# Shaping an antibody Fv against a Clostridium DUF1659 protein

The starting design is an antibody Fv whose heavy-chain loops sit across a largely hydrophobic helix of the target, a DUF1659 domain-containing protein from Clostridium. Its light chain meets the loop just beyond. All structures and binding changes here are computed, with nothing measured at the bench.

Target: MTESILTRISLEVEYKAGLDKEGKDVFKKQSFIGIKEDASDEALCIIGNSIGDVLDTQIYRVSKGLKYELINL

Starting design: VH: EVQLVQSGAEVKKPGSSVKVSCKASGGTFRYYALSWVRQAPGQGLEWMGGIIPYFGSANYAQKFQGRVTITADESTSTAYMELSSLRSEDTAVYYCARSRGYTGVLNIWGQGTLVTVSS VL: NFMLTQPHSVSESPGKTVTISCTRSSGSSGNMRVYWYQQRPGSAPTTVIYRSNERPSGVPDRFSGSIDSSSNSASLTISGLKTEDEADYYCQSGDYVEKHKVFGGGTKLTVL

Modelled complex:
Amino acid sequence: MTESILTRISLEVEYKAGLDKEGKDVFKKQSFIGIKEDASDEALCIIGNSIGDVLDTQIYRVSKGLKYELINL
Amino acid sequence: EVQLVQSGAEVKKPGSSVKVSCKASGGTFRYYALSWVRQAPGQGLEWMGGIIPYFGSANYAQKFQGRVTITADESTSTAYMELSSLRSEDTAVYYCARSRGYTGVLNIWGQGTLVTVSS
Amino acid sequence: NFMLTQPHSVSESPGKTVTISCTRSSGSSGNMRVYWYQQRPGSAPTTVIYRSNERPSGVPDRFSGSIDSSSNSASLTISGLKTEDEADYYCQSGDYVEKHKVFGGGTKLTVL
């Protein structure tokens, strides 16, 4: 019997980091691990925007990443 | 509604340290960036540093790096700013401030804490 | 590091319009984002403009903000000046490379 076990929750923010040499928008991503299971999706959005304040840019996207390990019992 | 209440005024001697507290009430504490800003008498606002309590790490203005320590205690919803090696130029009102929501703006300010450094 | 430069003082008559500038000393990108704070004597600052041109709830629509990327500057415009607008005004921006915030030197608005 195979079970999936959640092993990591991560928060990824995507933000505009300037222009390339052709004048097009450059987007960067930054990931944060160690997110606790009890953090709601609403809380993660708040945290993502607080990171945007530190980065002095508007966050384009906040994403929640879930990683599972598959094991045989 | 979130309120920020700071500790009372302090008189300090040069070379000592001061630790100012900022207690948040009426809302969620740990997810919002909180900043410390000071204002010397007759002078403008000066950002000292900030923290997102959930992560527990702080960022500092270069001028204060090595002298300031910013921490947060999630269990009491309280942030702290400690400034060491005090000089007379550190005489100022010290504010904590944060956003009201997810806009990233500093629109909730504590009442300020006067720290006077005199011999 | 960069600095934000504001005029030391501005004055204008009630009912008129005033503009307070905020110029960044370096940085050629168009990513300038500016927050504006009002501080009345004896009080903590309050926000009047965030993200360059947005007003918090409760701030009159006679307060507006703008960015001029070509001159690396921001402006706070107050139309229909009232005597209660007399205060110190600060611009603030961030430096995502150094991960810190920078305030301008402040502008004293006198309403005559």
């Amino acid at each position: 019997m195979t079970e999936s076990i959640l092993t990591r929750i991560s928060l990824e923010v995507e933000y505009k980091a300037g222009l390339d040499k052709e004048g097009k928008d450059v987007f960067k991503k930054q990931s944060f691990i160690g997110i606790k299971e009890d953090a709601s999706d609403e809380a993660l959005c708040i945290i993502g925007n607080s990171i945007g304040d530190v980065l002095d840019t508007q966050i384009y996207r906040v994403s929640k990443g879930l990683k599972y390990e598959l094991i045989n019992l | 509604e979130v309120q920020l209440v700071q500790s009372g005024a302090e008189v300090k001697k040069p070379g000592s340290s001061v630790k100012v507290s900022c207690k948040a009430s009426g809302g969620t504490f740990r997810y919002y960036a909180l900043s410390w800003v000071r204002q010397a008498p007759g002078q403008g606002l000066e950002w000292m540093g900030g923290i997102i309590p959930y992560f527990g790490s702080a960022n500092y203005a270069q001028k204060f790096q090595g002298r300031v320590t910013i921490t947060a205690d999630e269990s009491t919803s309280t942030a702290y700013m400690e400034l060491s090696s005090l000089r007379s130029e550190d005489t100022a009102v010290y504010y904590c401030a944060r956003s009201r929501g997810y806009t990233g703006v500093l629109n909730i300010w504590g009442q300020g804490t006067l720290v006077t450094v005199s011999s | 590091n960069f600095m934000l430069t504001q005029p030391h003082s501005v004055s204008e008559s009630p009912g008129k319009t005033v503009t307070i500038s905020c110029t960044r000393s370096s940085g050629s990108s168009g990513n300038m984002r500016v927050y504006w704070y009002q501080q009345r004597p004896g009080s903590a600052p309050t926000t009047v403009i965030y993200r360059s041109n947005e007003r918090p709830s409760g701030v009159p629509d006679r307060f507006s903000g703008s960015i001029d990327s070509s001159s690396n500057s921001a402006s706070l415009t107050i139309s229909g000046l009232k005597t209660e607008d007399e205060a110190d005004y600060y611009c603030q921006s961030g430096d995502y490379v150094e991960k810190h915030k920078v305030f301008g030197g402040g502008t004293k608005l006198t309403v005559l």

Binder residues carry HC (heavy chain) or LC (light chain), numbered sequentially along each chain; unprefixed residues are the target's. HC Y31, HC Y32 and HC I52 cover the helix from A43 to V54. HC Y54 and HC F55 lean on I35 and I47, while the light chain reaches D56 and Q58.

## The loops around the helix

Do HC R100->N, HC G101->P and LC K99->Q make a stronger or a weaker candidate, when neither heavy-chain residue has a steady contact and the lysine only grazes V54?

Stronger, the prediction suggests, and this becomes the working design. HC P101 rests on N49 and S50, and LC Q99 on L55, although LC R33 loses its hydrogen bond to Q58. Proline may stiffen its loop, but this design cannot separate the three swaps.

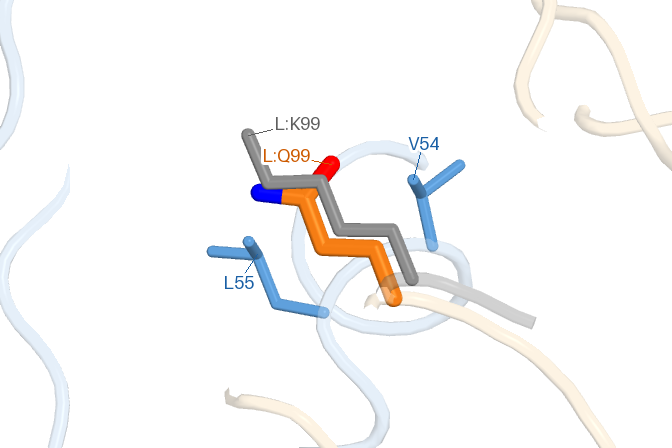
LC K99->Q beside target V54 and L55, with the old side chain gray, the new one orange and target residues blue. Dashes in these pictures mark polar contacts in a single prediction; the text counts only contacts that most of the models share.

What does HC S57->L do to binding, given that the serine makes no lasting contact?

It strengthens predicted binding and is kept. The leucine reaches F32 and I51, and nearby HC F55 picks up L11. A larger nonpolar side chain probably covers hydrophobic surface that serine leaves open.

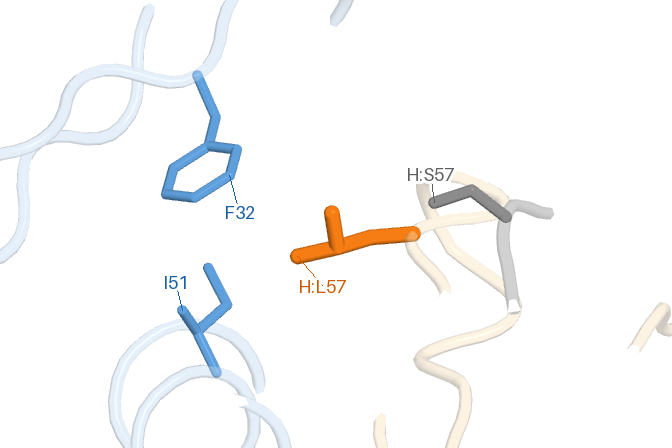
HC S57->L with target F32 and I51.

HC Y31 lies on A43, I46 and I47, HC G50 skims V54, and HC F55 nestles among L11, F32, I35, I47 and I51. How does predicted affinity respond to HC Y31->F, HC G50->Y and HC F55->N?

It falls steeply, and the swaps are dropped. No reliable pose emerges to show why. A polar asparagine in that hydrophobic patch is a plausible cause, as is crowding where tyrosine replaces glycine.

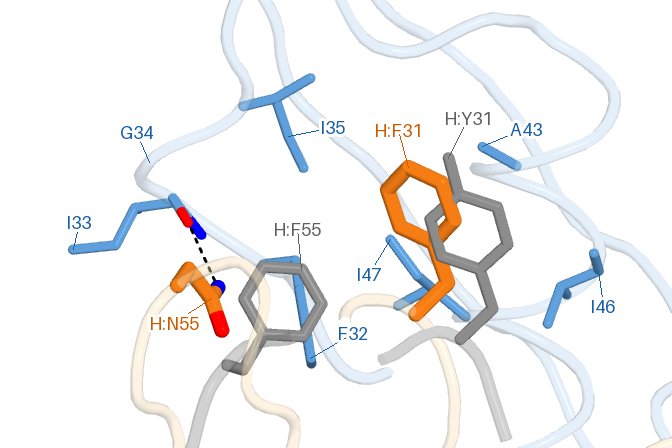
HC Y31->F and HC F55->N with target F32, I35, A43, I46 and I47.

HC I52 touches S50, I51 and V54. How does HC I52->L compare with the working design?

It is predicted to do better and carries forward. Leucine keeps S50 and I51, while HC L57 gains V54 and L55 and LC Y96 gains K16. HC S99 loses a hydrogen bond to D53. Moving the side chain's branch point may let its neighbors settle more closely.

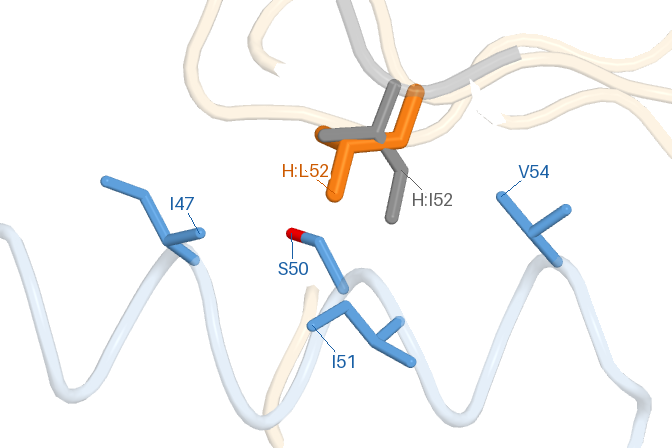
HC I52->L with target I47, S50, I51 and V54.

## The helix flank, from A43 to D53

With HC S99 resting against D53, would HC S99->I give a stronger or a weaker candidate?

Weaker, by the prediction, so serine stays. Isoleucine still touches D53, while LC Y96 loses A17. A bulky nonpolar group is probably a poorer neighbor for a carboxylate than a small hydroxyl.

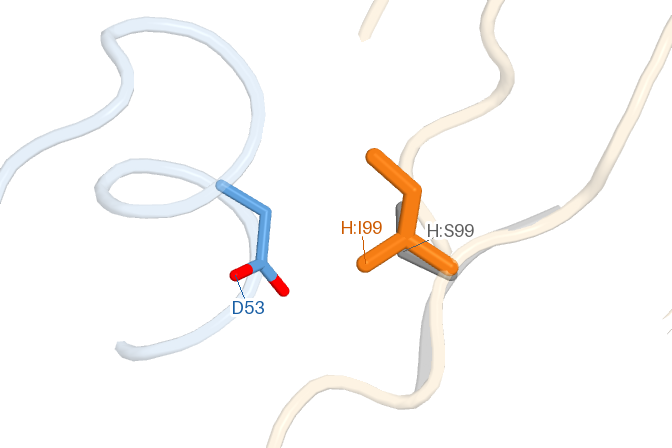
HC S99->I with target D53.

What does HC Y32->I do to binding, where the tyrosine lies against I46?

It weakens modelled binding and is set aside. Isoleucine only brushes I46 and S50, and other contacts lapse, including HC F55 with L11 and HC P101 with N49. The ring may provide both reach and support for adjacent loops.

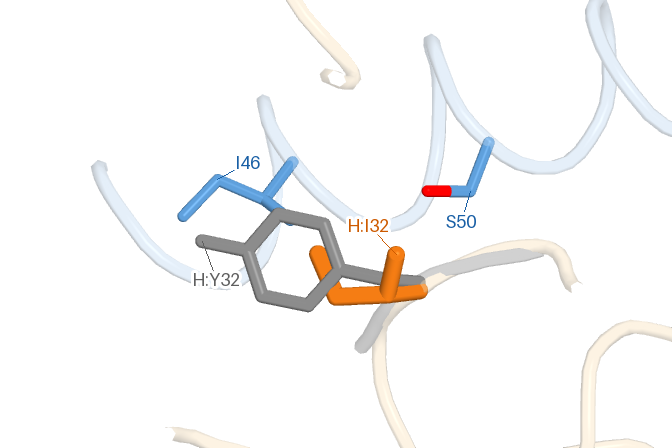
HC Y32->I with target I46 and S50.

HC P101 now sits on I46 and N49. What happens to predicted affinity with HC P101->Y?

It falls, and proline remains. The new tyrosine touches the same residues, but HC Y102 loses both. The larger ring may displace its neighbor, or the loop may miss proline's rigidity.

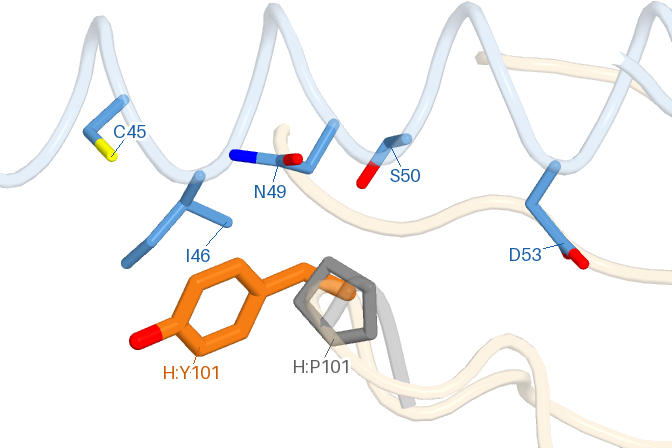
HC P101->Y with target C45, I46, N49, S50 and D53.

HC Y31 contacts A43 and I47, and its backbone hydrogen-bonds to S50. How does HC Y31->D measure up to the working design?

It probably matches it in predicted binding, and is not adopted. Aspartate loses A43 but keeps I47 and the bond to S50. A backbone bond needs no particular side chain, which may explain the tolerance.

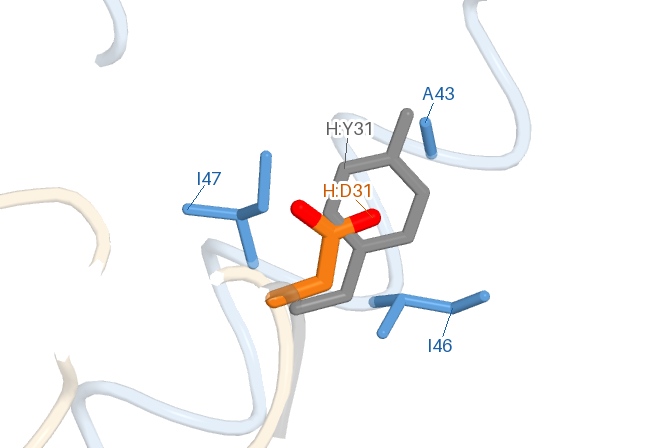
HC Y31->D with target A43, I46 and I47.

## The D56 loop and both ends of the helix

LC G94 and LC H100 each make only glancing contact with D56. Is a design with LC G94->N and LC H100->Q a stronger or a weaker candidate?

Stronger, as computed, and both swaps join the working design. LC N94 hydrogen-bonds to D56, while LC Q100 stays marginal. HC A33 gains D53 and V54, and HC L52 regains V54, as LC Y96 leaves K16, A17 and G18. An amide donor suits aspartate, but either swap or the wider shift could account for the gain.

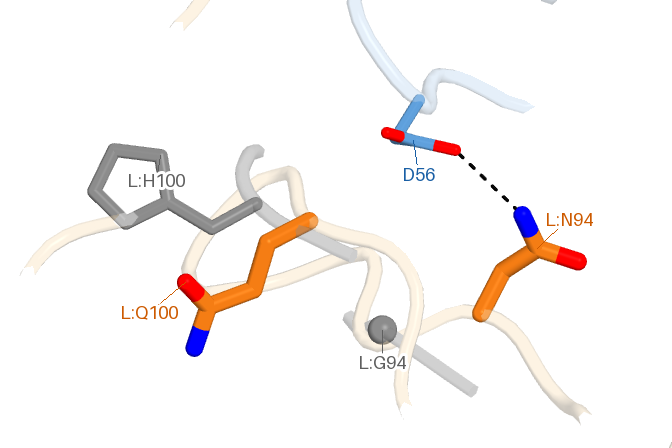
LC G94->N and LC H100->Q with target D56.

HC R30 touches K36, HC L57 covers F32, I51, V54 and L55, and LC K101 forms a salt bridge with D56 and a hydrogen bond to the D53 backbone. What do HC R30->Y, HC L57->V and LC K101->N do to binding?

They greatly weaken predicted binding and are discarded. HC Y30 hardly reaches K36, HC V57 retains only F32, and LC N101 is left with a backbone hydrogen bond to D56. Lost hydrophobic cover and lost charge pairing may both contribute.

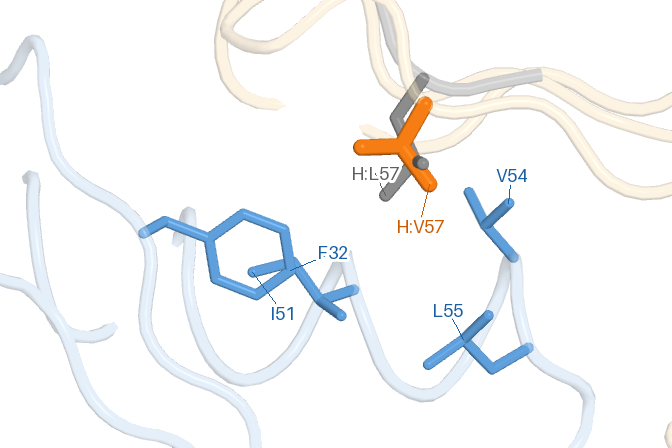
HC L57->V with target F32, I51, V54 and L55.

HC Y102 lies across C45, I46 and N49. Where does HC Y102->K leave predicted affinity?

About where it is, and the working design stands. Lysine finds no steady partner, and the bond from LC N94 to D56 also disappears. The contacts do not explain why this costs so little.

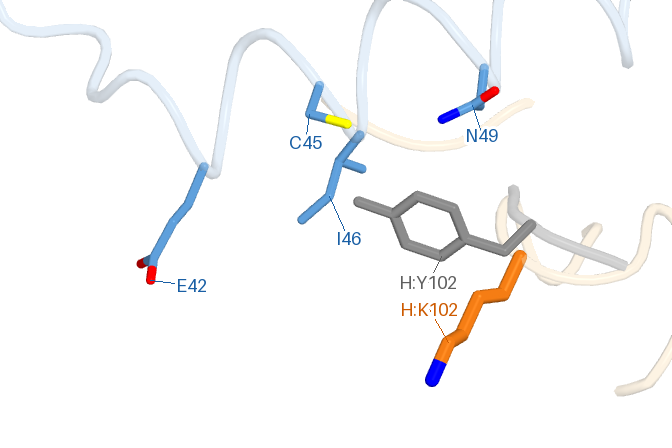
HC Y102->K with target E42, C45, I46 and N49.

HC Y32 touches I46, while HC N59 meets V54 and L55 and hydrogen-bonds to the V54 backbone. How do HC Y32->R and HC N59->Q fare against the working design?

They are expected to underperform it and are left out. Both new residues keep their packing partners, but the bond to V54 is gone. Glutamine may be too long to place its amide there, or arginine may substitute poorly for the ring.

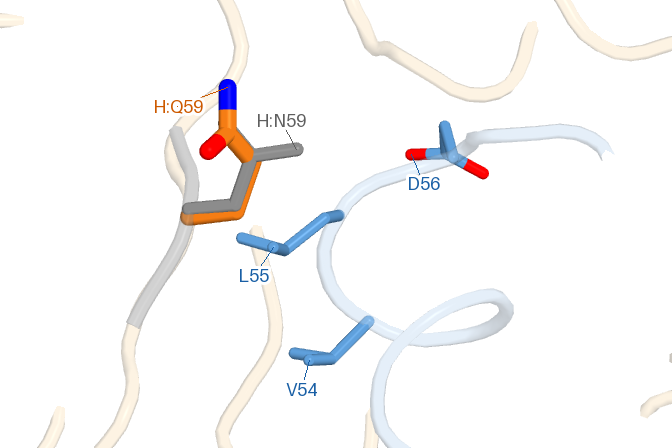
HC N59->Q with target V54, L55 and D56.

## The hydrophobic patch and its rim

HC L57 spans F32, I51, V54 and L55, HC P101 meets I46 and N49, and LC Q100 grazes D56. Would HC L57->S, HC P101->G and LC Q100->H, all returns to starting residues, make a stronger or a weaker candidate?

Much weaker, the prediction indicates, so none is kept. There is no trustworthy pose to inspect. The drop agrees with the earlier benefit of HC L57 alone, and a more flexible glycine loop may add to it.

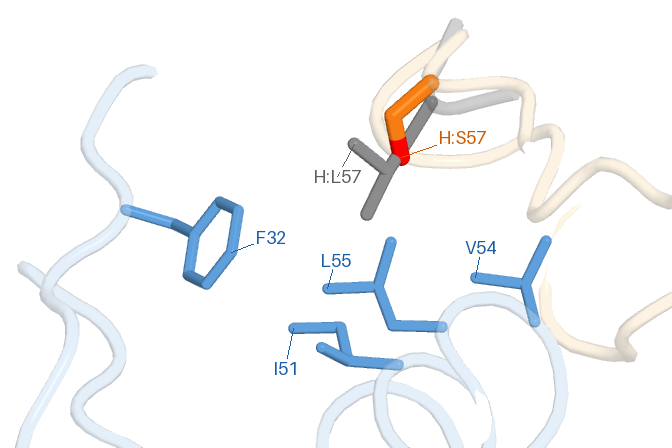
HC L57->S, laid onto the earlier design's pose, with target F32, I51, V54 and L55.

What does HC Y102->T do to binding, given the ring's contacts with C45, I46 and N49?

Nothing notable; modelled binding holds steady, and tyrosine stays. Threonine makes no stable contact, and HC P101 loses N49. Since lysine is tolerated too, this ring appears to contribute little.

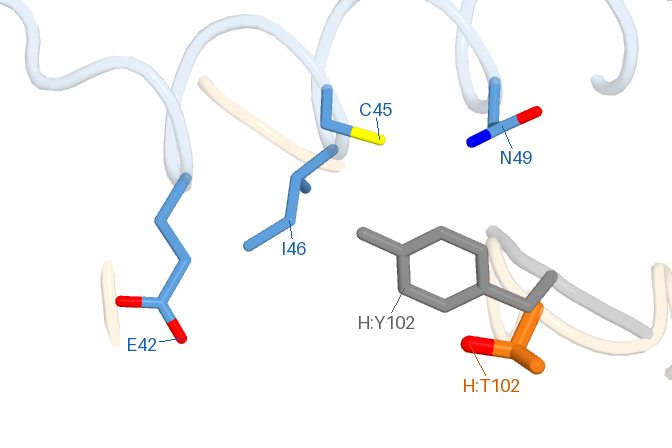
HC Y102->T with target E42, C45, I46 and N49.

HC Y54 lies on I35, K36 and I47 and bonds to the K36 backbone, HC N59 bonds to the V54 backbone, and LC K101 pairs with D56. How does predicted affinity respond to HC Y54->A, HC N59->D and LC K101->R?

It drops sharply, and the design is rejected. HC A54 loses touch with the target, HC D59 puts negative charge near D56, and LC R101 pairs with D53 instead. Lost packing, repulsion and the relocated salt bridge are all possible causes.

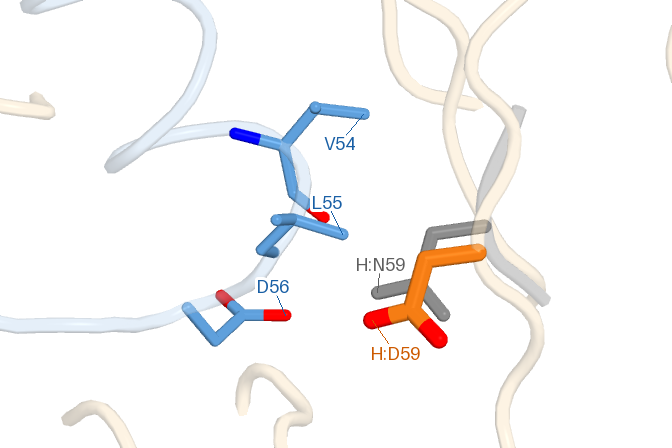
HC N59->D with target V54, L55 and D56.

How does HC Y54->F, at that same site against I35, K36 and I47, compare with the working design?

It is predicted to match it, and is not taken up. Phenylalanine keeps only I47, so the hydrogen bond to K36 seems dispensable while a ring remains.

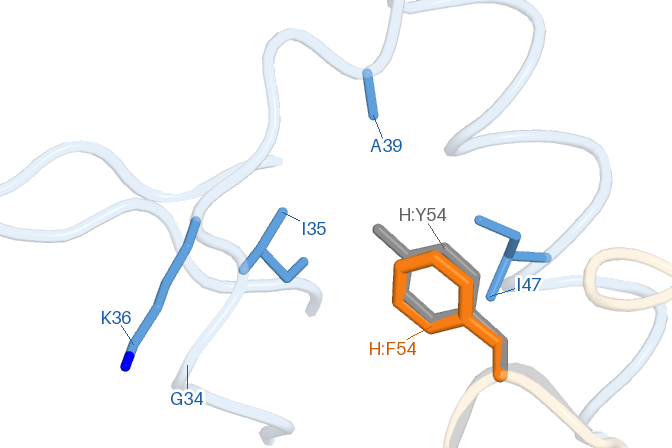
HC Y54->F with target G34, I35, K36, A39 and I47.

## The whole interface

The best design carries HC I52->L, HC S57->L, HC R100->N, HC G101->P, LC G94->N, LC K99->Q and LC H100->Q. Its interface is confidently modelled, and its predicted binding is far better than the start's.

Final design: VH: EVQLVQSGAEVKKPGSSVKVSCKASGGTFRYYALSWVRQAPGQGLEWMGGILPYFGLANYAQKFQGRVTITADESTSTAYMELSSLRSEDTAVYYCARSNPYTGVLNIWGQGTLVTVSS VL: NFMLTQPHSVSESPGKTVTISCTRSSGSSGNMRVYWYQQRPGSAPTTVIYRSNERPSGVPDRFSGSIDSSSNSASLTISGLKTEDEADYYCQSNDYVEQQKVFGGGTKLTVL

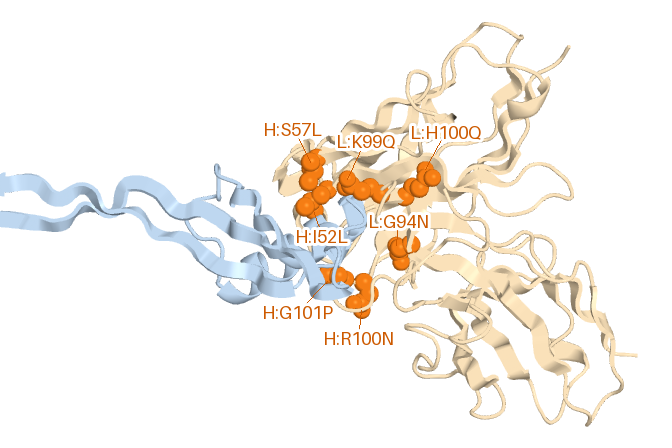
The final complex, with the target pale blue, the binder pale orange and side chains that differ from the start as orange spheres.

The predictions favor nonpolar cover over the target's F32, I47, I51, V54 and L55. Leucines at HC 52 and HC 57 have the clearest support, and rings at HC 54 and HC 55 probably help. Along the helix flank, they favor tyrosine over isoleucine at HC 32, proline over tyrosine at HC 101, and a small polar serine at HC 99. Around D56 they favor the amides of HC N59, LC N94 and LC Q99 and the positive charge of LC K101, though that evidence comes from combined swaps.

HC 31 and HC 102 leave room for variation. The changes to avoid appear to be smaller or polar residues over the hydrophobic patch, nonpolar bulk beside D53, and negative charge near D56.